# Substitutions in a nanobody against 7,8-dihydroneopterin aldolase

Target, a bacterial 7,8-dihydroneopterin aldolase: MSRDIVYIRDLQVETIIGIYDWERKIKQTVSIDIEMATDIAKAAKSDNIEDALNYKAVGKRIIKLVADSEYQLIETMVETIAQIVLKEFNVNWLRLRVSKPGALRGAKDVGIVIERQNAE

Starting nanobody: EVQLVESGGGVVQPGGSLRLSCAASGSTSDILASAWYRQAPGKQRELVALINRQGNIASADSVKGRFTISRVNAKDTVYLQMNSLRPEDTALYYCYMVVQQGVTVKDYWGQGTLVTVSS

Here is the predicted structure of the unmutated complex.
Amino acid sequence: MSRDIVYIRDLQVETIIGIYDWERKIKQTVSIDIEMATDIAKAAKSDNIEDALNYKAVGKRIIKLVADSEYQLIETMVETIAQIVLKEFNVNWLRLRVSKPGALRGAKDVGIVIERQNAE
Amino acid sequence: EVQLVESGGGVVQPGGSLRLSCAASGSTSDILASAWYRQAPGKQRELVALINRQGNIASADSVKGRFTISRVNAKDTVYLQMNSLRPEDTALYYCYMVVQQGVTVKDYWGQGTLVTVSS
Repeated sequence: MSRDIVYIRDLQVETIIGIYDWERKIKQTVSIDIEMATDIAKAAKSDNIEDALNYKAVGKRIIKLVADSEYQLIETMVETIAQIVLKEFNVNWLRLRVSKPGALRGAKDVGIVIERQNAE
Repeated sequence: EVQLVESGGGVVQPGGSLRLSCAASGSTSDILASAWYRQAPGKQRELVALINRQGNIASADSVKGRFTISRVNAKDTVYLQMNSLRPEDTALYYCYMVVQQGVTVKDYWGQGTLVTVSS
């Protein structure tokens, strides 16, 4: 059975991230992609915004979380984003990528992809 | 092996401008971040401005709006444009670079270039 997805792609946020002393002194740009399972059919039938996932609110929440944070590890950042989205929004499954463009010479970016869902 | 070669220091009047430059010489390197630090007599060395490979910039509050860090990717060169100079900007200015060589990340410092702002 297919899964309808609302997505946000390449949400760029400046944040303090990393373990090196110089990284603690500067905000670096991370790129965030998130896919969230949602019920598109209900919103399409009613044409009512209250029946649709509020991706703007999700985006604002992620921006504030990440911009106000000073994580050392991307692993911590990505897990925290996932748990907040699952807890605070009507989202039961997500796939989330957090990456640093230009973090490795010769690579476009380096990052982590996770998939998380609530227990049923 | 990386060596940093600084230039552009000198004596200027208050309100004047200087442009510092720093070139990395030696083996081709993966430069993660470049910065300018300064140390005035009797004070601790302080960060003036830092730029990373993405182009993100951090600057000390005391120099914001007056100093601009920039780099030229093809030349492994970092610049500090210093405008509206004040006597309190008088210091020895050091180039600093963080270089990744394989799995090792190592810091490099220049020997410093003196900036004197005479009142």

The site includes the target's helical Trp22 and Lys25, loop residues Tyr20, Ile26, Lys27 and Gly102 to Arg105, and strand residues Glu14, Gln28, Thr29, Lys100 and Pro101. Every structure here is modeled and every binding outcome is predicted from it, not measured.

Nanobody numbering is sequential. Substituted residues are always the binder's, and the partners they touch are the target's. Each mutant is built on and compared with the working design, the best so far.

1. Binder Asn56, in CDR2, packs against Ile26 and Lys27 and hydrogen-bonds to Thr29. Does histidine in its place leave affinity intact? Prediction: no, affinity drops. Histidine keeps those contacts and adds packing on Gln28 and Thr29, so the contacts alone do not explain the loss.

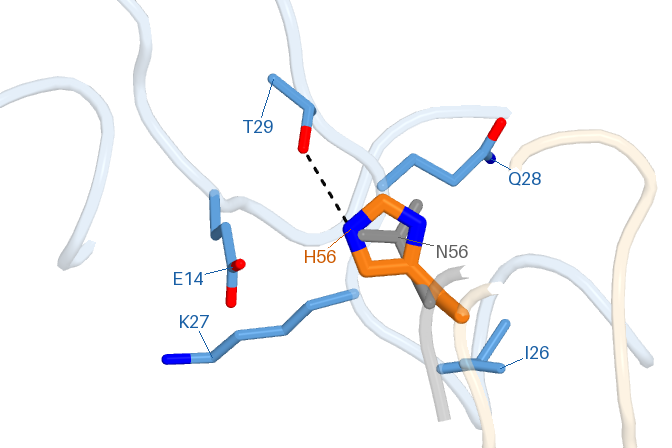
Histidine (orange) in place of Asn56 (gray), with target residues Glu14 and Ile26 to Thr29 in blue. Dashes in these pictures mark polar contacts in a single prediction; some don't hold up in repeat predictions, and the text doesn't count them.

2. Gln54, in CDR2, hydrogen-bonds to the backbone of Thr29 and Pro101. True or false: tyrosine in its place would cost binding. Prediction: true, and the loss is large. No reliable pose emerges. A rigid ring probably cannot reproduce the bonds of glutamine's flexible amide.

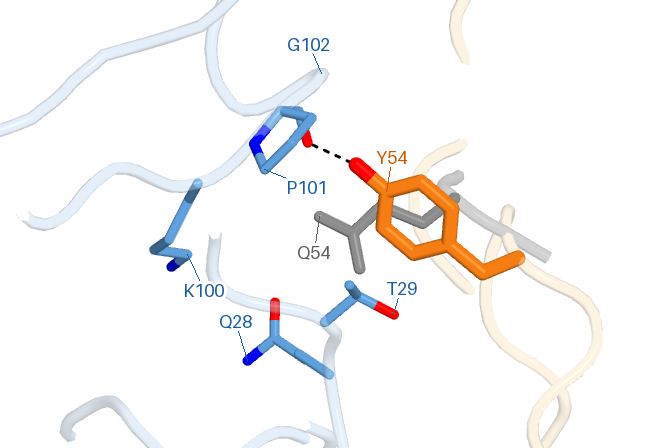
Tyrosine in place of Gln54, with target Thr29, Lys100 and Pro101.

3. Val98, in CDR3, rests against Trp22. Does a mutant with aspartate there bind less well? Prediction: yes, less well. Aspartate still packs on Trp22 and gains a hydrogen bond to it, which may not repay the cost of stripping water from a charged group.

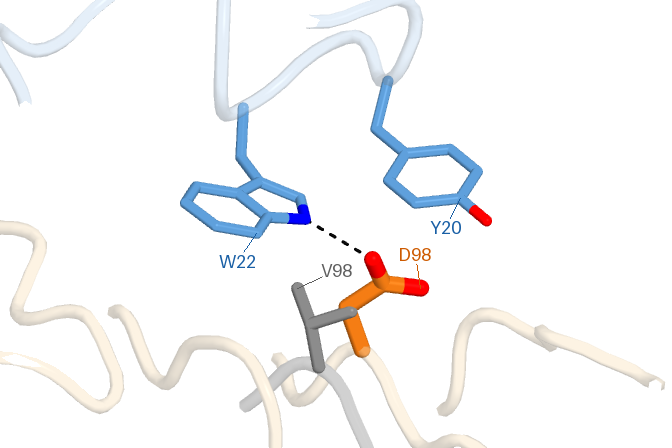
Aspartate in place of Val98, with target Tyr20 and Trp22.

4. Ser29, in CDR1, makes a backbone hydrogen bond with Arg105. In CDR2, Asn52 packs on Trp22 and Ile26, while Gln54 bonds to the target backbone. Does affinity survive tryptophan in place of Ser29, glutamine in place of Asn52 and leucine in place of Gln54? Prediction: no, it drops sharply. The binder cannot be placed with confidence. Leucine lacks glutamine's bonding groups, but any of the three substitutions could be responsible.

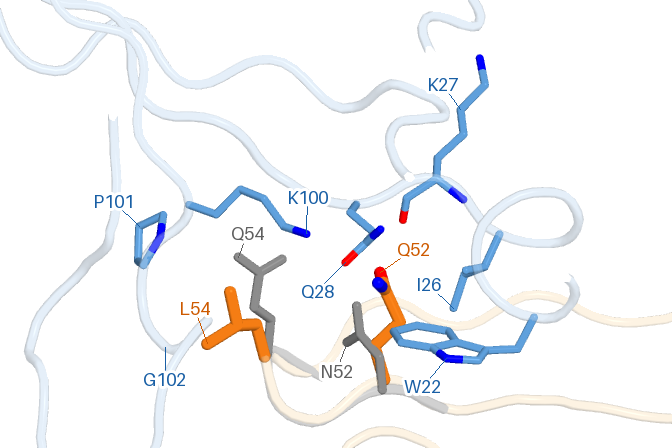
Glutamine in place of Asn52 and leucine in place of Gln54, laid onto the earlier pose, with target Trp22, Ile26 and Pro101.

5. True or false: phenylalanine in place of Val98, which contacts Trp22, would cost binding. Prediction: false; the binder gains binding. The ring packs against Tyr20 as well as Trp22, suggesting that this aromatic patch suits a broad, nonpolar face. Phe98 enters the working design.

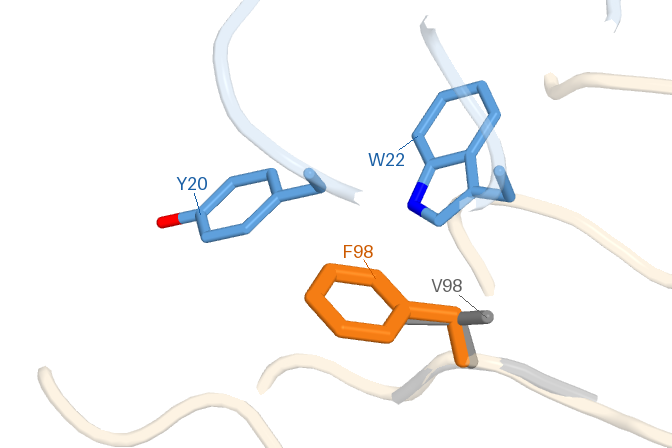
Phenylalanine in place of Val98, with target Tyr20 and Trp22.

6. Asn52 lies against Trp22 and Ile26. In CDR3, Tyr96 grazes Trp22 and Val105 packs on Tyr20. Does a mutant with aspartate in place of Asn52, threonine in place of Tyr96 and isoleucine in place of Val105 bind less well? Prediction: yes, far less well. Its pose is uncertain. A charge beside nonpolar residues is a plausible cause, though not tested alone.

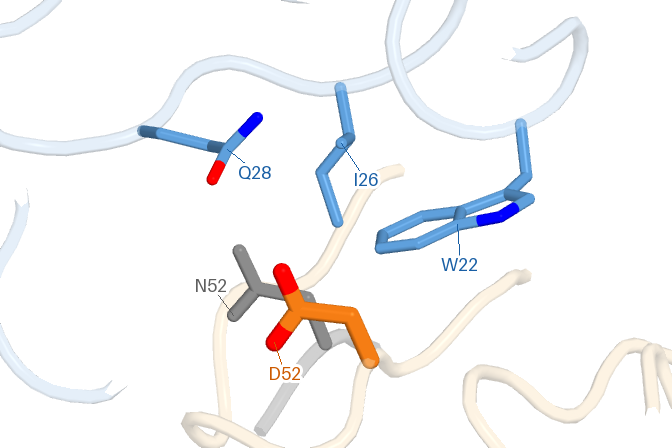
Aspartate in place of Asn52, with target Trp22, Ile26 and Gln28.

7. Leu50, in CDR2, packs on Trp22 and Ile26, Asn56 bonds to Thr29, and Tyr96 brushes Trp22. Do phenylalanine in place of Leu50, isoleucine in place of Asn56 and glycine in place of Tyr96 leave affinity intact? Prediction: no, affinity drops. The binder adopts a different pose, with Phe50 on target Glu88, Phe89 and Asn90, Ile56 on target Asn54 and Phe89, and Gly96 without a stable partner. Together the substitutions seem to spoil the original fit.

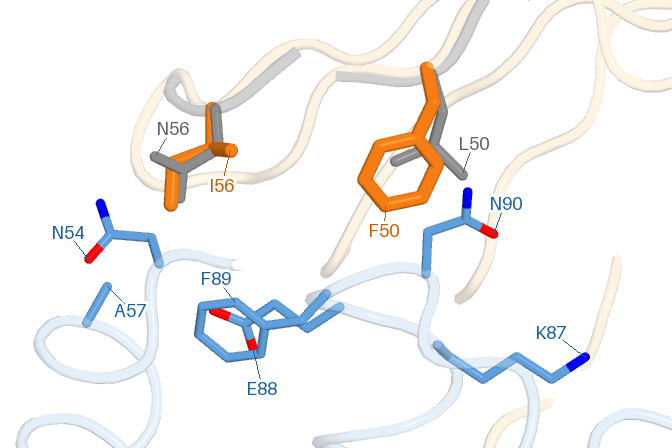
Isoleucine in place of Asn56 and phenylalanine in place of Leu50, with the old binder laid onto the new pose and target Asn54 and Glu88 to Asn90.

8. In CDR2, Arg53 bonds to the Gly102 backbone and packs on Arg105, Gln54 bonds to Thr29 and Pro101, and Ala58 rests on Ile26. True or false: isoleucine in place of Arg53, leucine in place of Gln54 and methionine in place of Ala58 would cost binding. Prediction: true, much is lost. No dependable pose is found, perhaps because nonpolar side chains cannot satisfy the target's backbone groups.

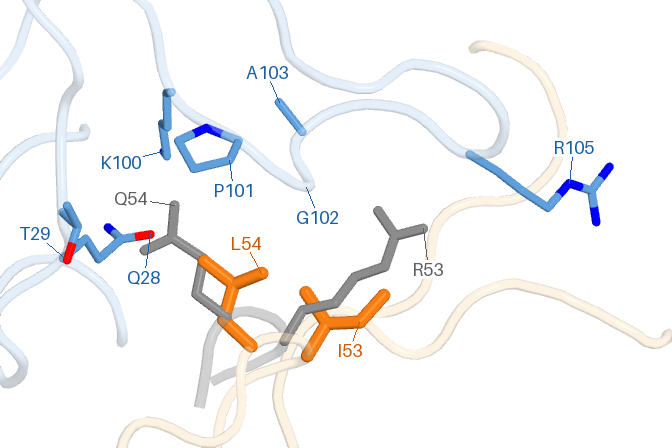
Leucine in place of Gln54 and isoleucine in place of Arg53, with target Thr29, Pro101, Gly102 and Arg105.

9. Ser29 now only grazes Arg105, Asn56 lies along Ile26 and Lys27 while bonding to Thr29, and Phe98 touches Tyr20 and Trp22. Does a mutant with aspartate in place of Ser29, glutamine in place of Asn56 and valine in place of Phe98 bind less well? Prediction: yes, far less well. Asp29 makes a backbone bond with Arg105, but Gln56 trades Ile26 and Lys27 for Gln28, and Val98 and Val105 both miss Tyr20. Gln54 loses its backbone bonds and packs on Gly102. These losses probably add up.

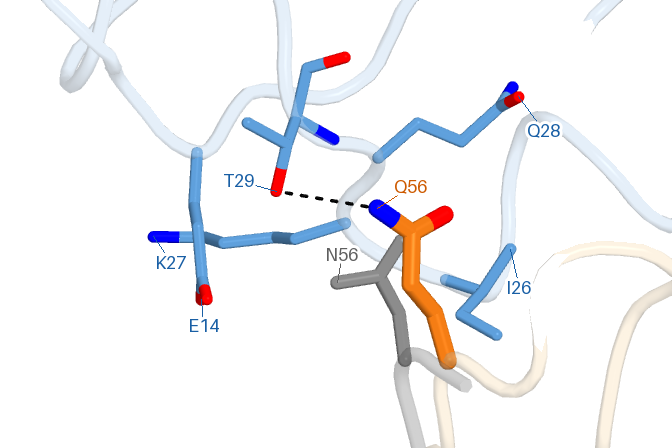
Glutamine in place of Asn56, with target Ile26 to Thr29.

10. Ser29 brushes Arg105, Ile57 of CDR2 brushes Ile26, and Val105 packs on Tyr20. Do histidine in place of Ser29, valine in place of Ile57 and alanine in place of Val105 leave affinity intact? Prediction: yes, it is about the same. His29 makes a backbone bond with Arg105, while Val57 and Ala105 touch their partners only lightly. The changes may be minor or may cancel, and none is kept.

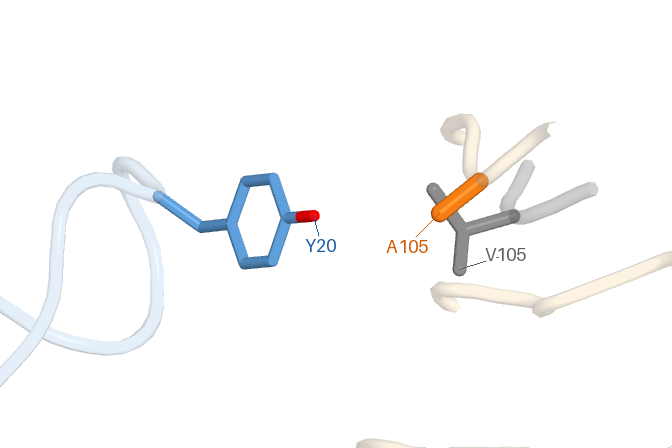
Alanine in place of Val105, with target Tyr20.

11. True or false: glycine in place of Phe98, which packs on Tyr20 and Trp22, would cost binding. Prediction: true, the loss is large. Glycine has no lasting target contact, and Asn56 loses its bond to Thr29. Removing the ring likely leaves the aromatic patch poorly covered.

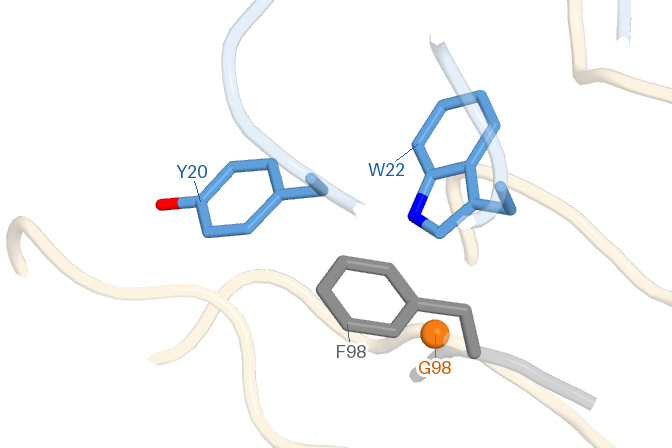
Glycine in place of Phe98, with target Tyr20 and Trp22.

12. Does a mutant with isoleucine in place of Phe98, the partner of Tyr20 and Trp22, bind less well? Prediction: yes, far less well. Isoleucine packs only on Trp22. Being nonpolar is apparently not enough here, and reach and shape also seem to matter.

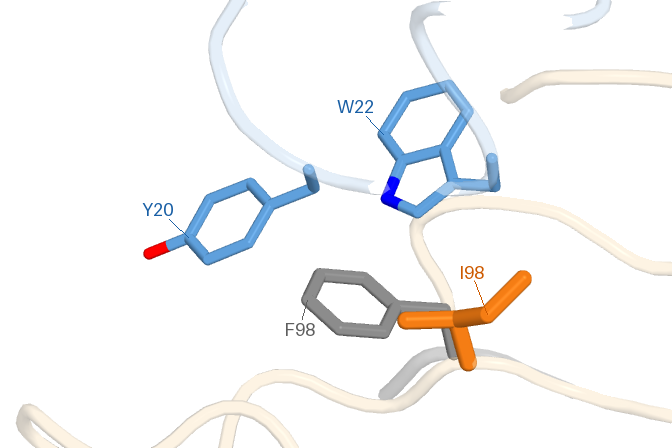
Isoleucine in place of Phe98, with target Tyr20 and Trp22.

13. Does glutamine alone in place of Asn56, which contacts Ile26, Lys27 and Thr29, leave affinity intact? Prediction: no, affinity drops. Glutamine still bonds to Thr29 but packs on Gln28 instead, and Gln54 loses its bond to the Thr29 backbone. The extra methylene probably upsets a close fit.

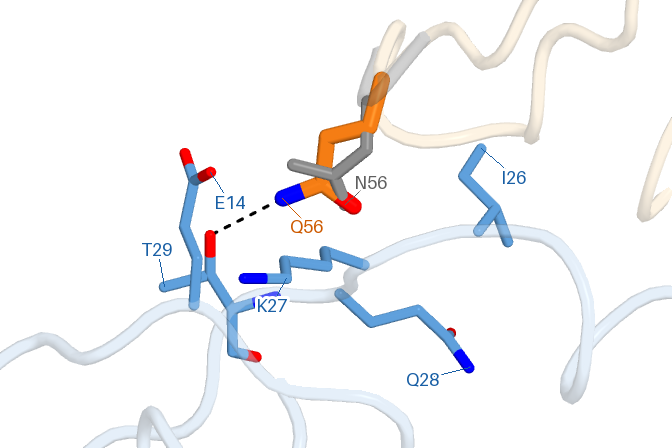
Glutamine in place of Asn56, with target Glu14 and Ile26 to Thr29.

14. Ser29 grazes Arg105, Arg53 engages Gly102 and Arg105, and Ala58 touches Ile26. True or false: threonine in place of Ser29, glutamine in place of Arg53 and leucine in place of Ala58 would cost binding. Prediction: true, a great deal. Binder Thr29 makes a backbone bond with Arg105, binder Asp76 forms a salt bridge with it, and Leu58 reaches Lys25. However, Gln53 only skims the target, framework residues Tyr37 and Leu47 lose their hydrogen bond and packing with Lys25, and Leu50 leaves Trp22. The losses appear to outweigh the gains.

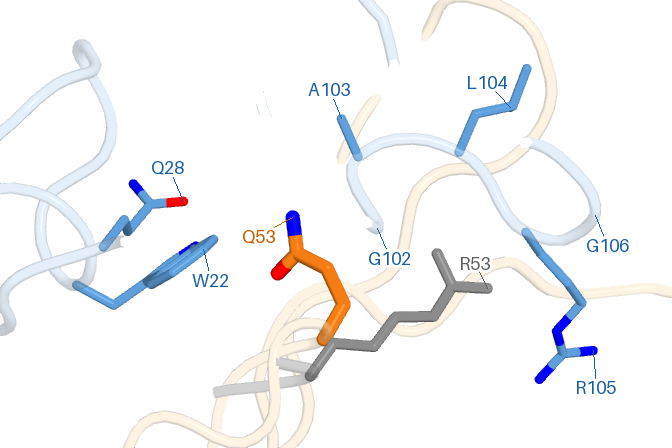
Glutamine in place of Arg53, with target Trp22, Gln28 and Gly102 to Arg105.

15. In CDR1, Thr28 and Ser29 lightly touch Arg105, and Leu32 lightly touches Trp22. Does a mutant with tyrosine in place of Thr28, histidine in place of Ser29 and arginine in place of Leu32 bind less well? Prediction: no, it binds better. His29 makes a backbone bond with Arg105, Arg32 grazes Tyr20 and Trp22, Tyr28 has no consistent partner, and Arg53 loses its bond to Gly102. These contacts do not clearly explain the gain, and no single substitution can be credited. All three enter the working design.

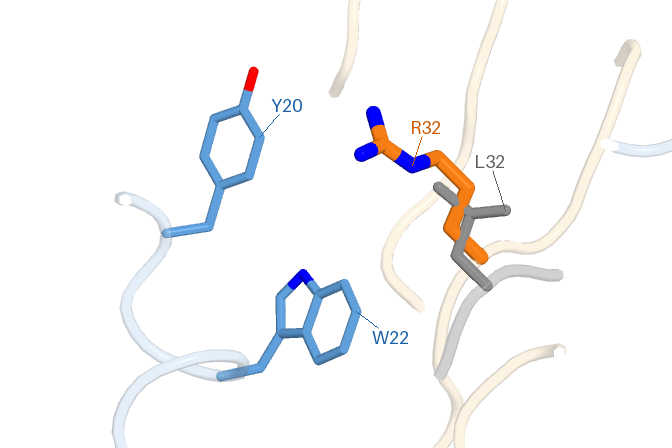
Arginine in place of Leu32, with target Tyr20 and Trp22.

16. Ala33, in CDR1, packs on Trp22, Gln54 bonds to Thr29 and Pro101, and Ile57 grazes Ile26. Does affinity survive isoleucine in place of Ala33, asparagine in place of Gln54 and valine in place of Ile57? Prediction: no, it drops sharply. No trustworthy pose results. Isoleucine may crowd Trp22, or the shorter amide may fall short of the backbone.

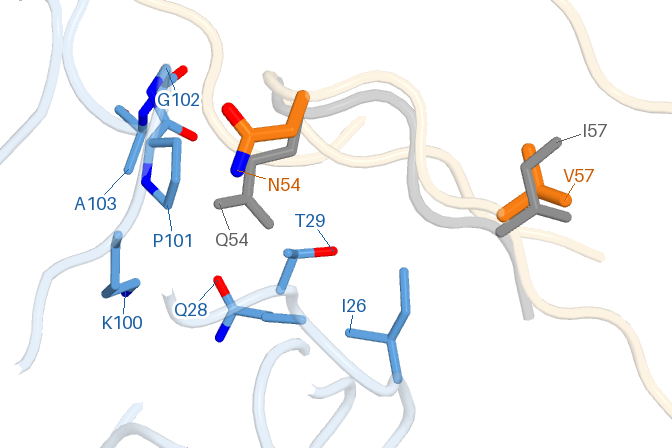
Asparagine in place of Gln54 and valine in place of Ile57, laid onto the earlier pose, with target Ile26, Thr29 and Pro101.

17. True or false: asparagine alone in place of Ala33, against Trp22, would cost binding. Prediction: true, the loss is large. The model settles on no reliable pose. The space beside Trp22 may admit little more than a methyl group.

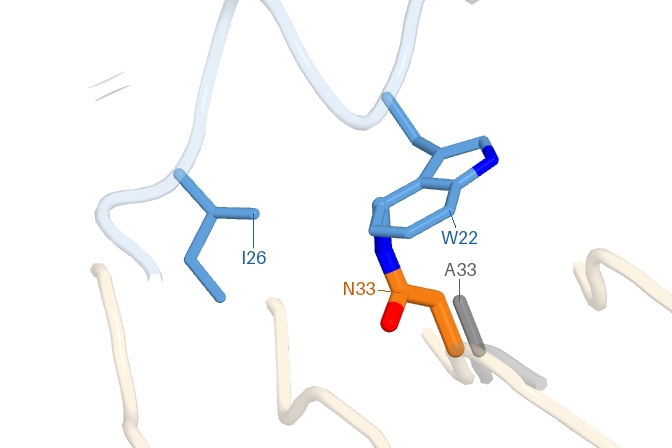
Asparagine in place of Ala33, with target Trp22 and Ile26.

18. Asn56 now packs along Ile26, Lys27 and Gln28 and bonds to Thr29, including its backbone. Does a mutant with arginine there bind less well? Prediction: yes, far less well. Arginine keeps Ile26 and forms a salt bridge with Glu14, but gives up the other contacts. The charge pair seems a poor exchange for a compact amide's fit.

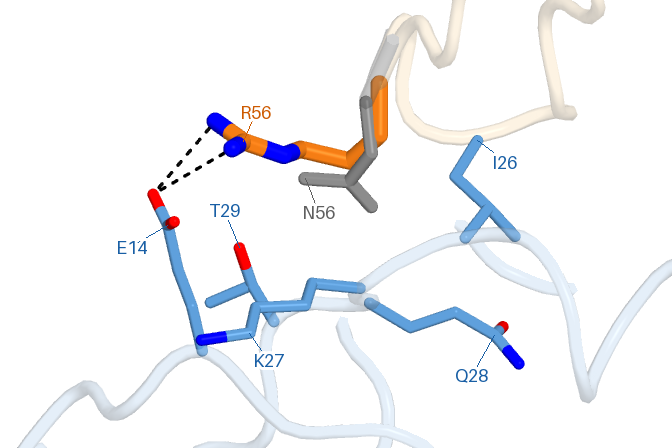
Arginine in place of Asn56, with target Glu14 and Ile26 to Thr29.

19. Does valine in place of Phe98, still against Tyr20 and Trp22, leave affinity intact? Prediction: no, affinity drops. Valine keeps only Trp22, so the ring's reach to Tyr20 probably still matters with the altered CDR1.

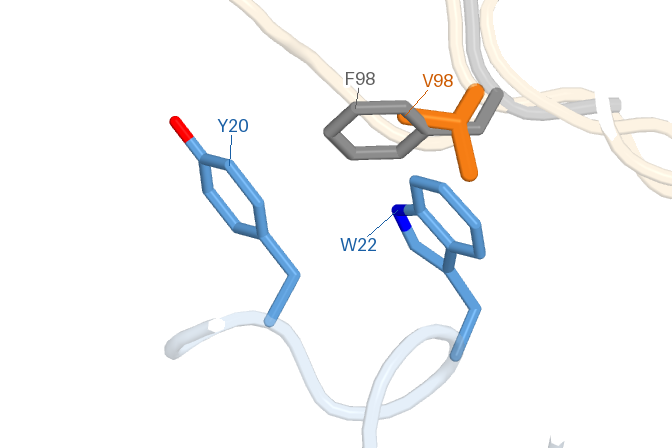
Valine in place of Phe98, with target Tyr20 and Trp22.

The best design is mutant 15, with tyrosine in place of Thr28, histidine in place of Ser29, arginine in place of Leu32 and phenylalanine in place of Val98. It is predicted to bind better than the starting nanobody, and its modeled interface is moderately confident.

Final sequence: EVQLVESGGGVVQPGGSLRLSCAASGSYHDIRASAWYRQAPGKQRELVALINRQGNIASADSVKGRFTISRVNAKDTVYLQMNSLRPEDTALYYCYMFVQQGVTVKDYWGQGTLVTVSS

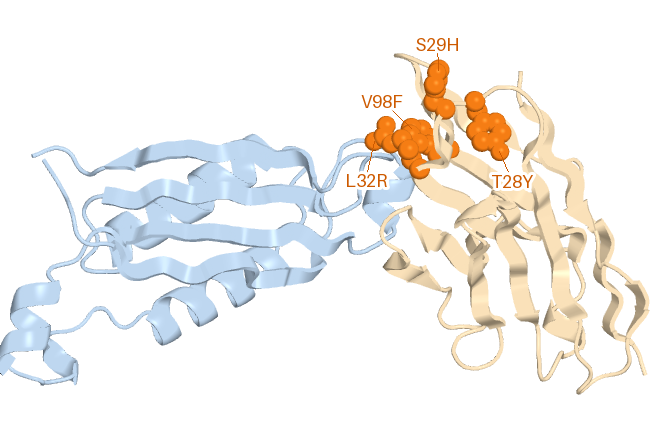
The final complex, with the target pale blue, the binder pale orange and side chains that differ from the start as orange spheres.

Against this target, the predictions favor an aromatic ring at binder position 98 spanning target Tyr20 and Trp22, and a small side chain, alanine, at binder position 33 beside Trp22. Along the target's strands they favor amides of particular lengths: binder Gln54 for the backbone of Thr29 and Pro101, and binder Asn56 for Ile26 through Thr29.

The favored pose also keeps binder Leu50 and Asn52 on Trp22 and Ile26, Ala58 on Ile26, Tyr37 and Leu47 on Lys25, and Arg53 by Arg105, though none was varied alone. Positions 28, 29 and 32 in CDR1 offer room for change, with tyrosine, histidine and arginine favored as a set.

The predictions disfavor aliphatic, acidic or absent side chains at 98, larger ones at 33 and 56, and replacement of Gln54. A new hydrogen bond or salt bridge is not expected to help if it costs the existing close fit.